# Substitutions in a nanobody directed at ribosomal protein bS20

The starting design was a 113-residue nanobody (VHH), modelled against a largely helical surface of the small ribosomal subunit protein bS20 from Myxococcia. All structures and binding outcomes described here were computed, and none was measured in an assay.

Target sequence: MAHHKQAEKRNRQSQRRALRNKSVRTGVRTAIKKLRQALARAKPEEVQGLLRQAIRMLDRAHSKGVLTRRAASRRISQVARAAAAATRAKS

Starting nanobody: DVQLVESGGGLVQPGGSLRLSCAASESISGILLLAWYRQGPGEQRELVAVITSSGLTDYADSVKGRFTISRDNAKNMVYLLMSNLRPEDTAVYYCNRLLFGPWGQGTQVTVSS

The two are predicted to dock like this:
């Protein structure tokens, strides 16, 4: 009985962490998707705010241990370069 | 409205080092993204390095392993430490908090033998 209750408690904690991590990853994906949609529509006034949100979500993902430093940095570089390219195309 | 002023450029031999500075007129602690860009003669401005408020960094492939971006929120400064400089690093270097916005005058870095 004691082993069963401890296993259930650990299982609930593991499930909550997994749900939190999935939520963080979803938030990153959503922020990047919104940014890419704004870039495709050439709406520069929206791009700055959406870029800030994407960077914020990537920072949070790294701080919570959901993304490694290298993975978060790579994605930050990717979104920054995409925004810069769209600015040049808009001229 | 935060103003960013670049300094620290100069003439340097290949293989040399320079540290660029970017002084902010106001606190940078709340700025999520600070970056260094450069524009060489006849070239488009390119992103060189980025740093976030939590200290995440990334670099253009051409400067990885040679350049280091850092920020000092207490002094409202952003730095770019450049080592093992090459002639192709010759450019005007700019500091900016976002990809869109007014650019400063920049600071000239010339790498020449």

Residues are numbered sequentially along each chain, not by an antibody scheme. The binder's CDR2 lay along the target between Asp59 and Ser77, while CDR1 met target Arg52 and Arg56. CDR3 rested against a patch including target Gln48, Leu51 and Thr87, and framework Gln44 hydrogen-bonded to target Arg88. Each step was compared with the working design, the best found up to that point.

## 1. Asp58Lys

Binder Asp58, in CDR2, packed against target Ser73 and Ser77 and hydrogen-bonded to the latter. With lysine in its place, the nanobody was predicted to bind more weakly, and the substitution was discarded. No reliable pose emerged, perhaps because a long, positive side chain suited this arginine-rich surface poorly.

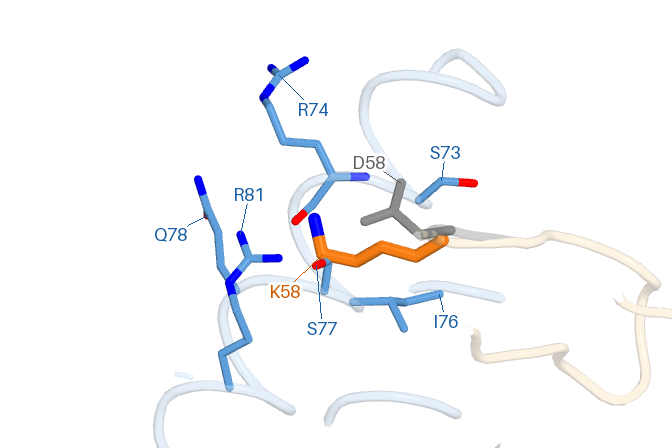
Asp58Lys laid onto the earlier pose near target Ser73, Ser77 and Arg81, with the old side chain gray, the new one orange and target residues blue. Only one of the repeated predictions is pictured each time, with dashes for its possible hydrogen bonds; the text goes by what most predictions agree on, which may be fewer bonds.

## 2. Asp58Ser

The same aspartate, lying against the two target serines, was next changed to serine. The predicted effect was positive, and Ser58 entered the working design. It retained the packing and hydrogen bond with target Ser77, suggesting that a small hydroxyl group could serve here without the cost of partly burying a charge.

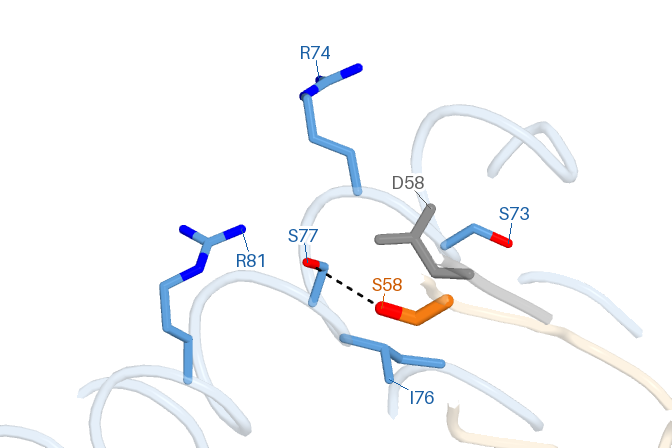
Asp58Ser beside target Ser73, Ile76 and Ser77.

## 3. Tyr59Phe

Binder Tyr59, in CDR2, only grazed target Ser77. Removing its hydroxyl left predicted binding about the same, so tyrosine stayed. Phe59 made no persistent target contact, although binder Leu56 gained packing against target Ala72. The position appeared to be peripheral.

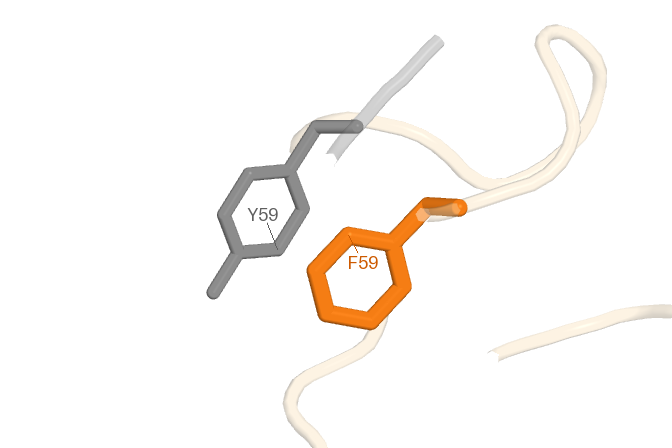
Tyr59Phe, with no target residue close enough to be drawn.

## 4. Leu32Asp and Gly55Pro

In the working design, CDR1 Leu32 packed against target Arg56, and CDR2 Gly55 only brushed target Arg69. The double variant was predicted to bind more tightly, and both substitutions were carried forward. Asp32 made only marginal contact with Arg56, while the Pro55 backbone hydrogen-bonded to Arg69. Proline may have stiffened the loop usefully, and aspartate may have suited the basic surroundings, but their contributions could not be separated.

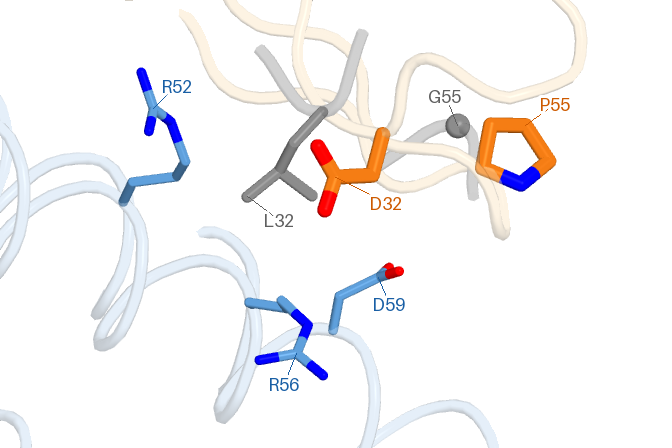
Leu32Asp and Gly55Pro, with target Arg52, Arg56 and Asp59.

## 5. Thr52Pro

Binder Thr52, in CDR2, packed against target Asp59 and hydrogen-bonded to it. The predicted effect of proline was strongly negative, and threonine was retained. Pro52 lay against target Ile55 instead, with no hydroxyl to offer the aspartate. CDR3 gained contacts with target Leu51 and Ala83 but lost one with Gln48, and binder Ser58 lost its bond to the backbone of target Ser77. The missing donor and a constrained backbone probably both mattered.

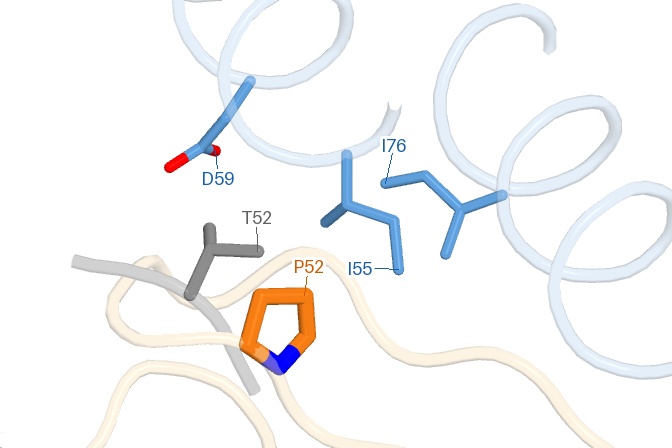
Thr52Pro among target Ile55, Asp59 and Ile76.

## 6. Phe100Ile

Binder Phe100, in CDR3, rested on target Gln48. Isoleucine brought no appreciable change in predicted binding and was not adopted. It packed against target Arg52 instead, which suggested that the aromatic ring was replaceable.

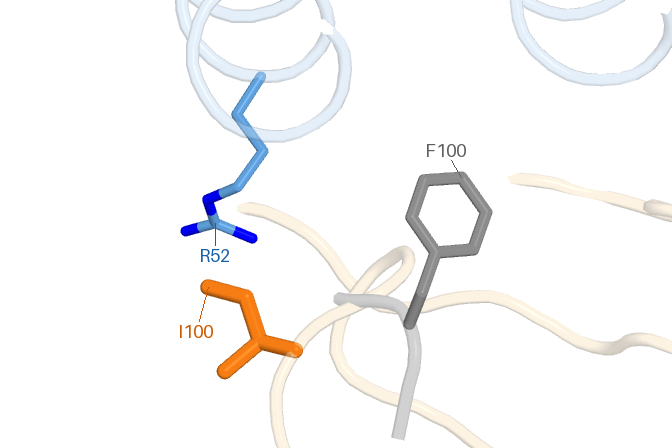
Phe100Ile near target Arg52, with the old binder laid onto the new pose.

## 7. Pro55Leu and Ser58Lys

Binder Pro55 made its backbone bond to target Arg69, while Ser58 packed against target Ile76 and hydrogen-bonded to Ser77, including its backbone. Replacing both gave a variant predicted to bind far more weakly, and it was dropped. The complex could not be modelled with confidence. Lysine at 58 had already been unfavorable alone, so it probably contributed, while the effect of Leu55 remained unresolved.

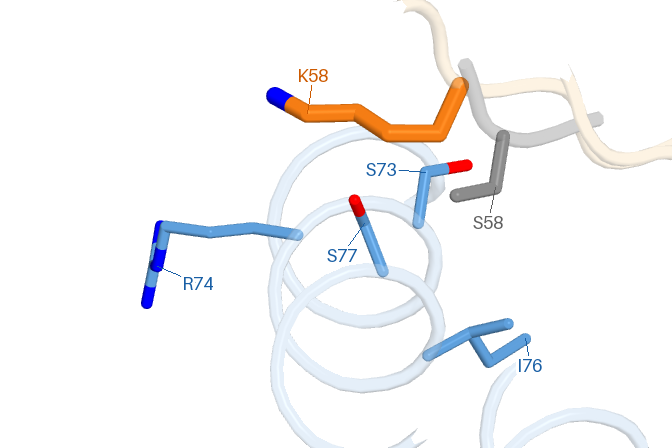
Ser58Lys with target Ser73, Arg74, Ile76 and Ser77.

## 8. Ser53His and Leu56Arg

Within CDR2, Ser53 lightly touched target Asp59, and Leu56 nestled among target Asp59, His62, Arg69 and Ile76. Together the substitutions had a large negative predicted effect, and neither was kept. The variant's placement on the target was uncertain. Arginine may have brought an unwelcome charge beside Arg69, or histidine may have crowded Asp59.

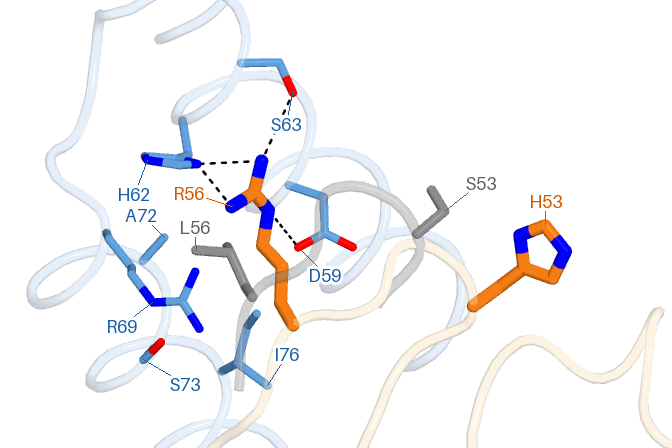
Ser53His and Leu56Arg, with target Asp59, His62, Arg69 and Ile76.

## 9. Phe100Arg

Binder Phe100, still lying against target Gln48, was changed to arginine. The nanobody was predicted to bind more tightly, and this became the working design. Arg100 sat near the like charges of target Arg52 and Arg56, so its own contacts did not explain the gain.

The benefit may have come from adjustments elsewhere. Binder Leu99 gained packing against target Gln48 and a backbone hydrogen bond to target Arg52, and framework Arg45 formed a backbone-to-backbone bond with target Ala89. Binder Ser58 lost its bond to the backbone of target Ser77.

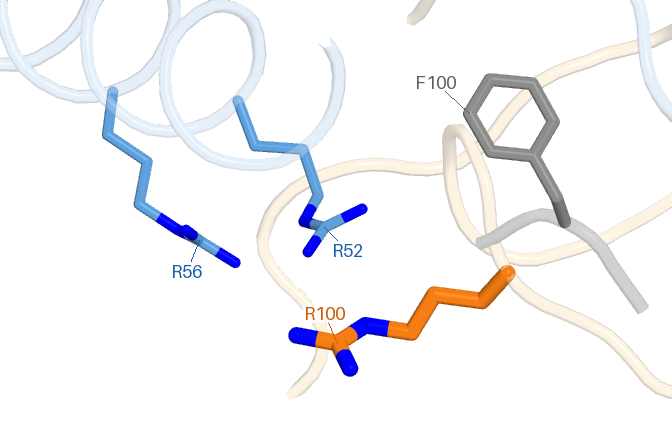
Phe100Arg near target Arg52 and Arg56, with the old binder laid onto the new pose.

## 10. Leu98Phe

Binder Leu98, in CDR3, packed against target Arg52. The predicted effect of phenylalanine was roughly neutral, and leucine remained. The ring reached target Leu51 and Ile55 as well as Arg52, so there appeared to be room for it, but the wider contact brought no evident advantage.

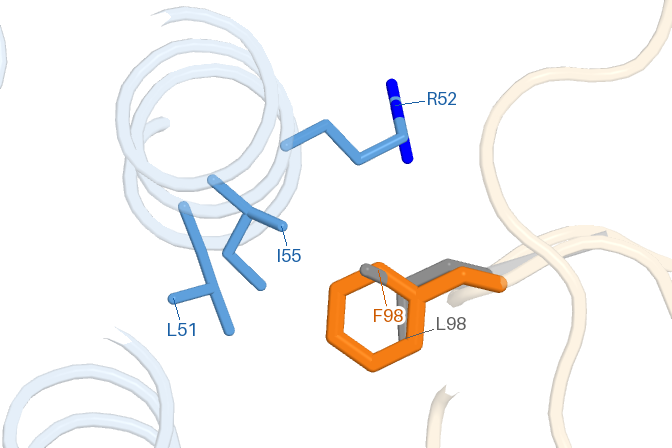
Leu98Phe against target Leu51, Arg52 and Ile55.

## 11. Asp32Gly

By this stage, binder Asp32 packed against target Arg56 and formed a salt bridge with it. Glycine left predicted binding essentially unchanged and was not carried forward. Gly32 had no lasting target contact, while binder Ser54 gained a backbone hydrogen bond to target Asp59. The salt bridge therefore seemed dispensable, whether because it added little or because the new bond compensated.

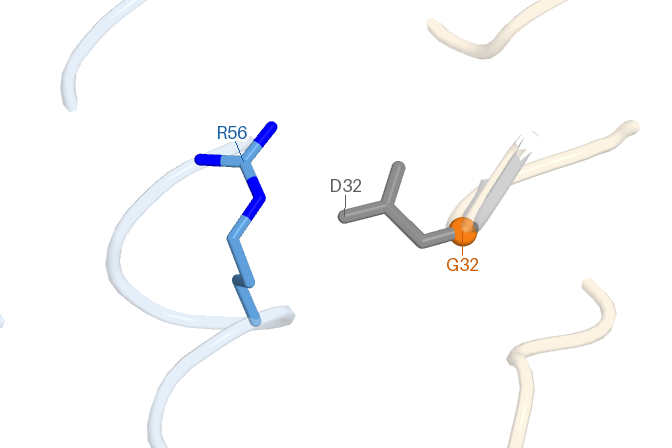
Asp32Gly beside target Arg56.

## 12. Leu33Met and Arg100Phe

CDR1 Leu33 packed against target Arg52, Ile55 and Arg56, and binder Arg100 lay near the same two arginines. The variant was predicted to bind more weakly and was set aside. Met33 kept the leucine's partners, Phe100 met target Glu45 and Gln48, and binder Asp32 gained a salt bridge to target Arg52 while losing its packing on Arg56.

Two contacts acquired in step 9 disappeared: binder Arg45 with target Ala89, and binder Leu99 with target Gln48. The reversal at 100 was thus a plausible cause, although a cost from methionine could not be excluded.

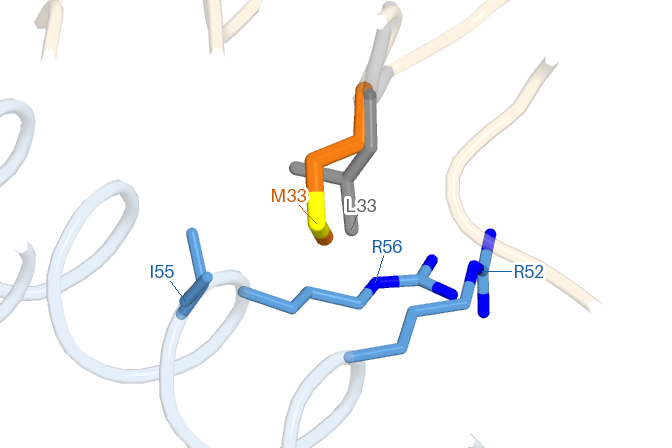
Leu33Met against target Arg52, Ile55 and Arg56.

## 13. Leu33Asn and Ser58Phe

Binder Leu33 covered target Ile55 and the two neighboring arginines, while Ser58 touched target Ile76 and hydrogen-bonded to Ser77. The predicted effect was markedly negative, and the working design stood. Asn33 scarcely reached the leucine's partners, and Phe58 packed against target Ile76, Ser77 and Ala80 without the hydrogen bond. Binder Ser54 lost its bond to target Ser63 and gained a backbone bond to target Asp59. Lost nonpolar packing at 33, added bulk at 58, or both could have been responsible.

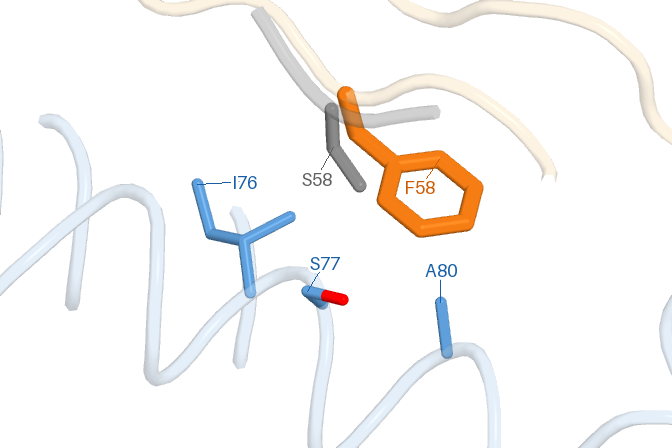
Ser58Phe with target Ile76, Ser77 and Ala80.

## 14. Leu56Trp and Leu99Trp

Binder Leu56 fitted among target His62, Arg69, Ala72 and Ile76. Binder Leu99 contacted target Gln48, Leu51, Arg52 and Thr87, with a backbone bond to Arg52. With tryptophan at both positions, the nanobody was predicted to bind much more weakly, and both leucines were kept. No dependable binding arrangement was found, possibly because one or both sites could not accommodate the large ring.

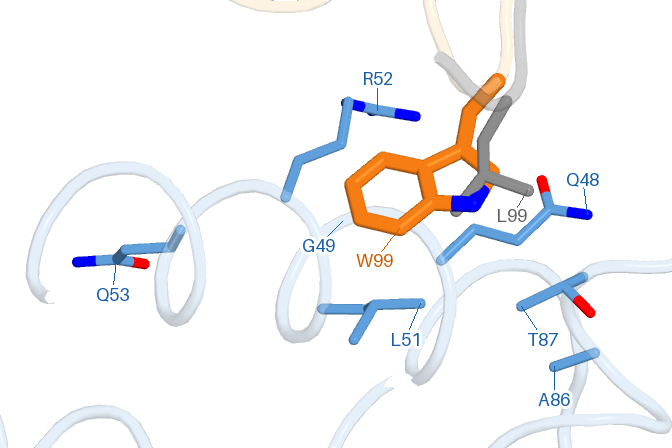
Leu99Trp laid onto the earlier pose, near target Gln48, Leu51, Arg52 and Thr87.

## 15. Leu56Gly

Binder Leu56, enclosed by target His62, Arg69, Ala72 and Ile76, was here replaced alone. Glycine had a strongly negative predicted effect and was rejected. The model no longer settled on a trustworthy pose. Removing the side chain probably emptied an important nonpolar site and may also have loosened CDR2.

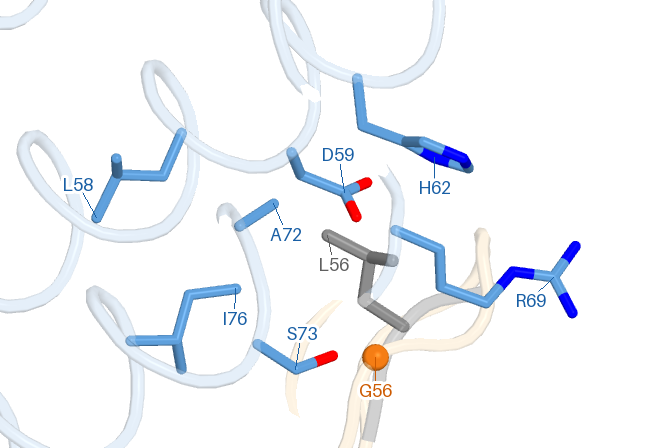
Leu56Gly among target His62, Arg69, Ala72 and Ile76.

## 16. Asp32Leu and Leu33Tyr

In CDR1, Asp32 formed its salt bridge with target Arg56, and Leu33 lay across target Arg52, Ile55 and Arg56. This pair was predicted to bind far more weakly and was not retained. Leu32 only skimmed Arg56, while Tyr33 packed against Arg52 and Ile55 and hydrogen-bonded to the Arg52 backbone.

Binder Leu98 shifted from target Arg52 to Leu51, and binder Leu47 gained contact with target Ala80, but the backbone bonds from binder Arg45 and Leu99 were lost. Since glycine at 32 had been tolerated, the broken salt bridge alone seemed an unlikely explanation. Tyrosine may have displaced CDR3, though Leu32 may also have been unfavorable.

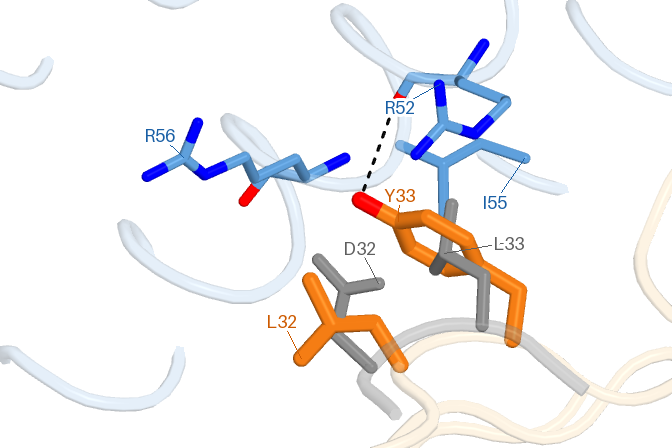
Asp32Leu and Leu33Tyr with target Arg52, Ile55 and Arg56.

## The final design and what the predictions favor

The best design overall came from step 9 and carried Leu32Asp, Gly55Pro, Asp58Ser and Phe100Arg. It was predicted to bind far more tightly than the starting nanobody, and its interface was modelled with confidence.

Final nanobody: DVQLVESGGGLVQPGGSLRLSCAASESISGIDLLAWYRQGPGEQRELVAVITSSPLTSYADSVKGRFTISRDNAKNMVYLLMSNLRPEDTAVYYCNRLLRGPWGQGTQVTVSS

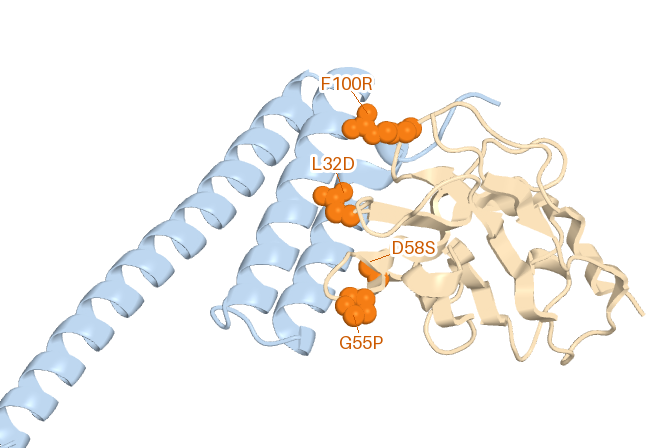
The final complex, with the target pale blue, the binder pale orange and the side chains that differ from the start shown as orange spheres.

The predictions favor a compact CDR2 that combines hydrogen bonds with a well-fitted nonpolar side chain. Binder Thr52, Ser53 and Ser54 supplied small polar groups to target Asp59, and Ser58 did the same for target Ser77. The backbones of Pro55 and Thr57 bonded to target Arg69 and Ser73. Leu56 filled the site between target His62 and Ile76, and every variant that replaced it fared much worse.

On the neighboring surface, around target Leu51, Arg52 and Ile55, the predictions favor medium-sized nonpolar residues at binder positions 33 and 99, although these were changed only in pairs. Position 98 accepted leucine or phenylalanine, and position 32 aspartate or glycine. Arginine was preferred at 100 despite the nearby positive charges, possibly through indirect effects. The framework added a salt bridge from binder Asp61 to target Arg81 and contacts with target Thr87 and Ala89.

The clearest changes to avoid, on these predictions, are proline at binder position 52, glycine at 56 and lysine at 58. Evidence from paired substitutions also cautions against arginine at 56, asparagine at 33, and large aromatic side chains at 33, 56, 58 or 99.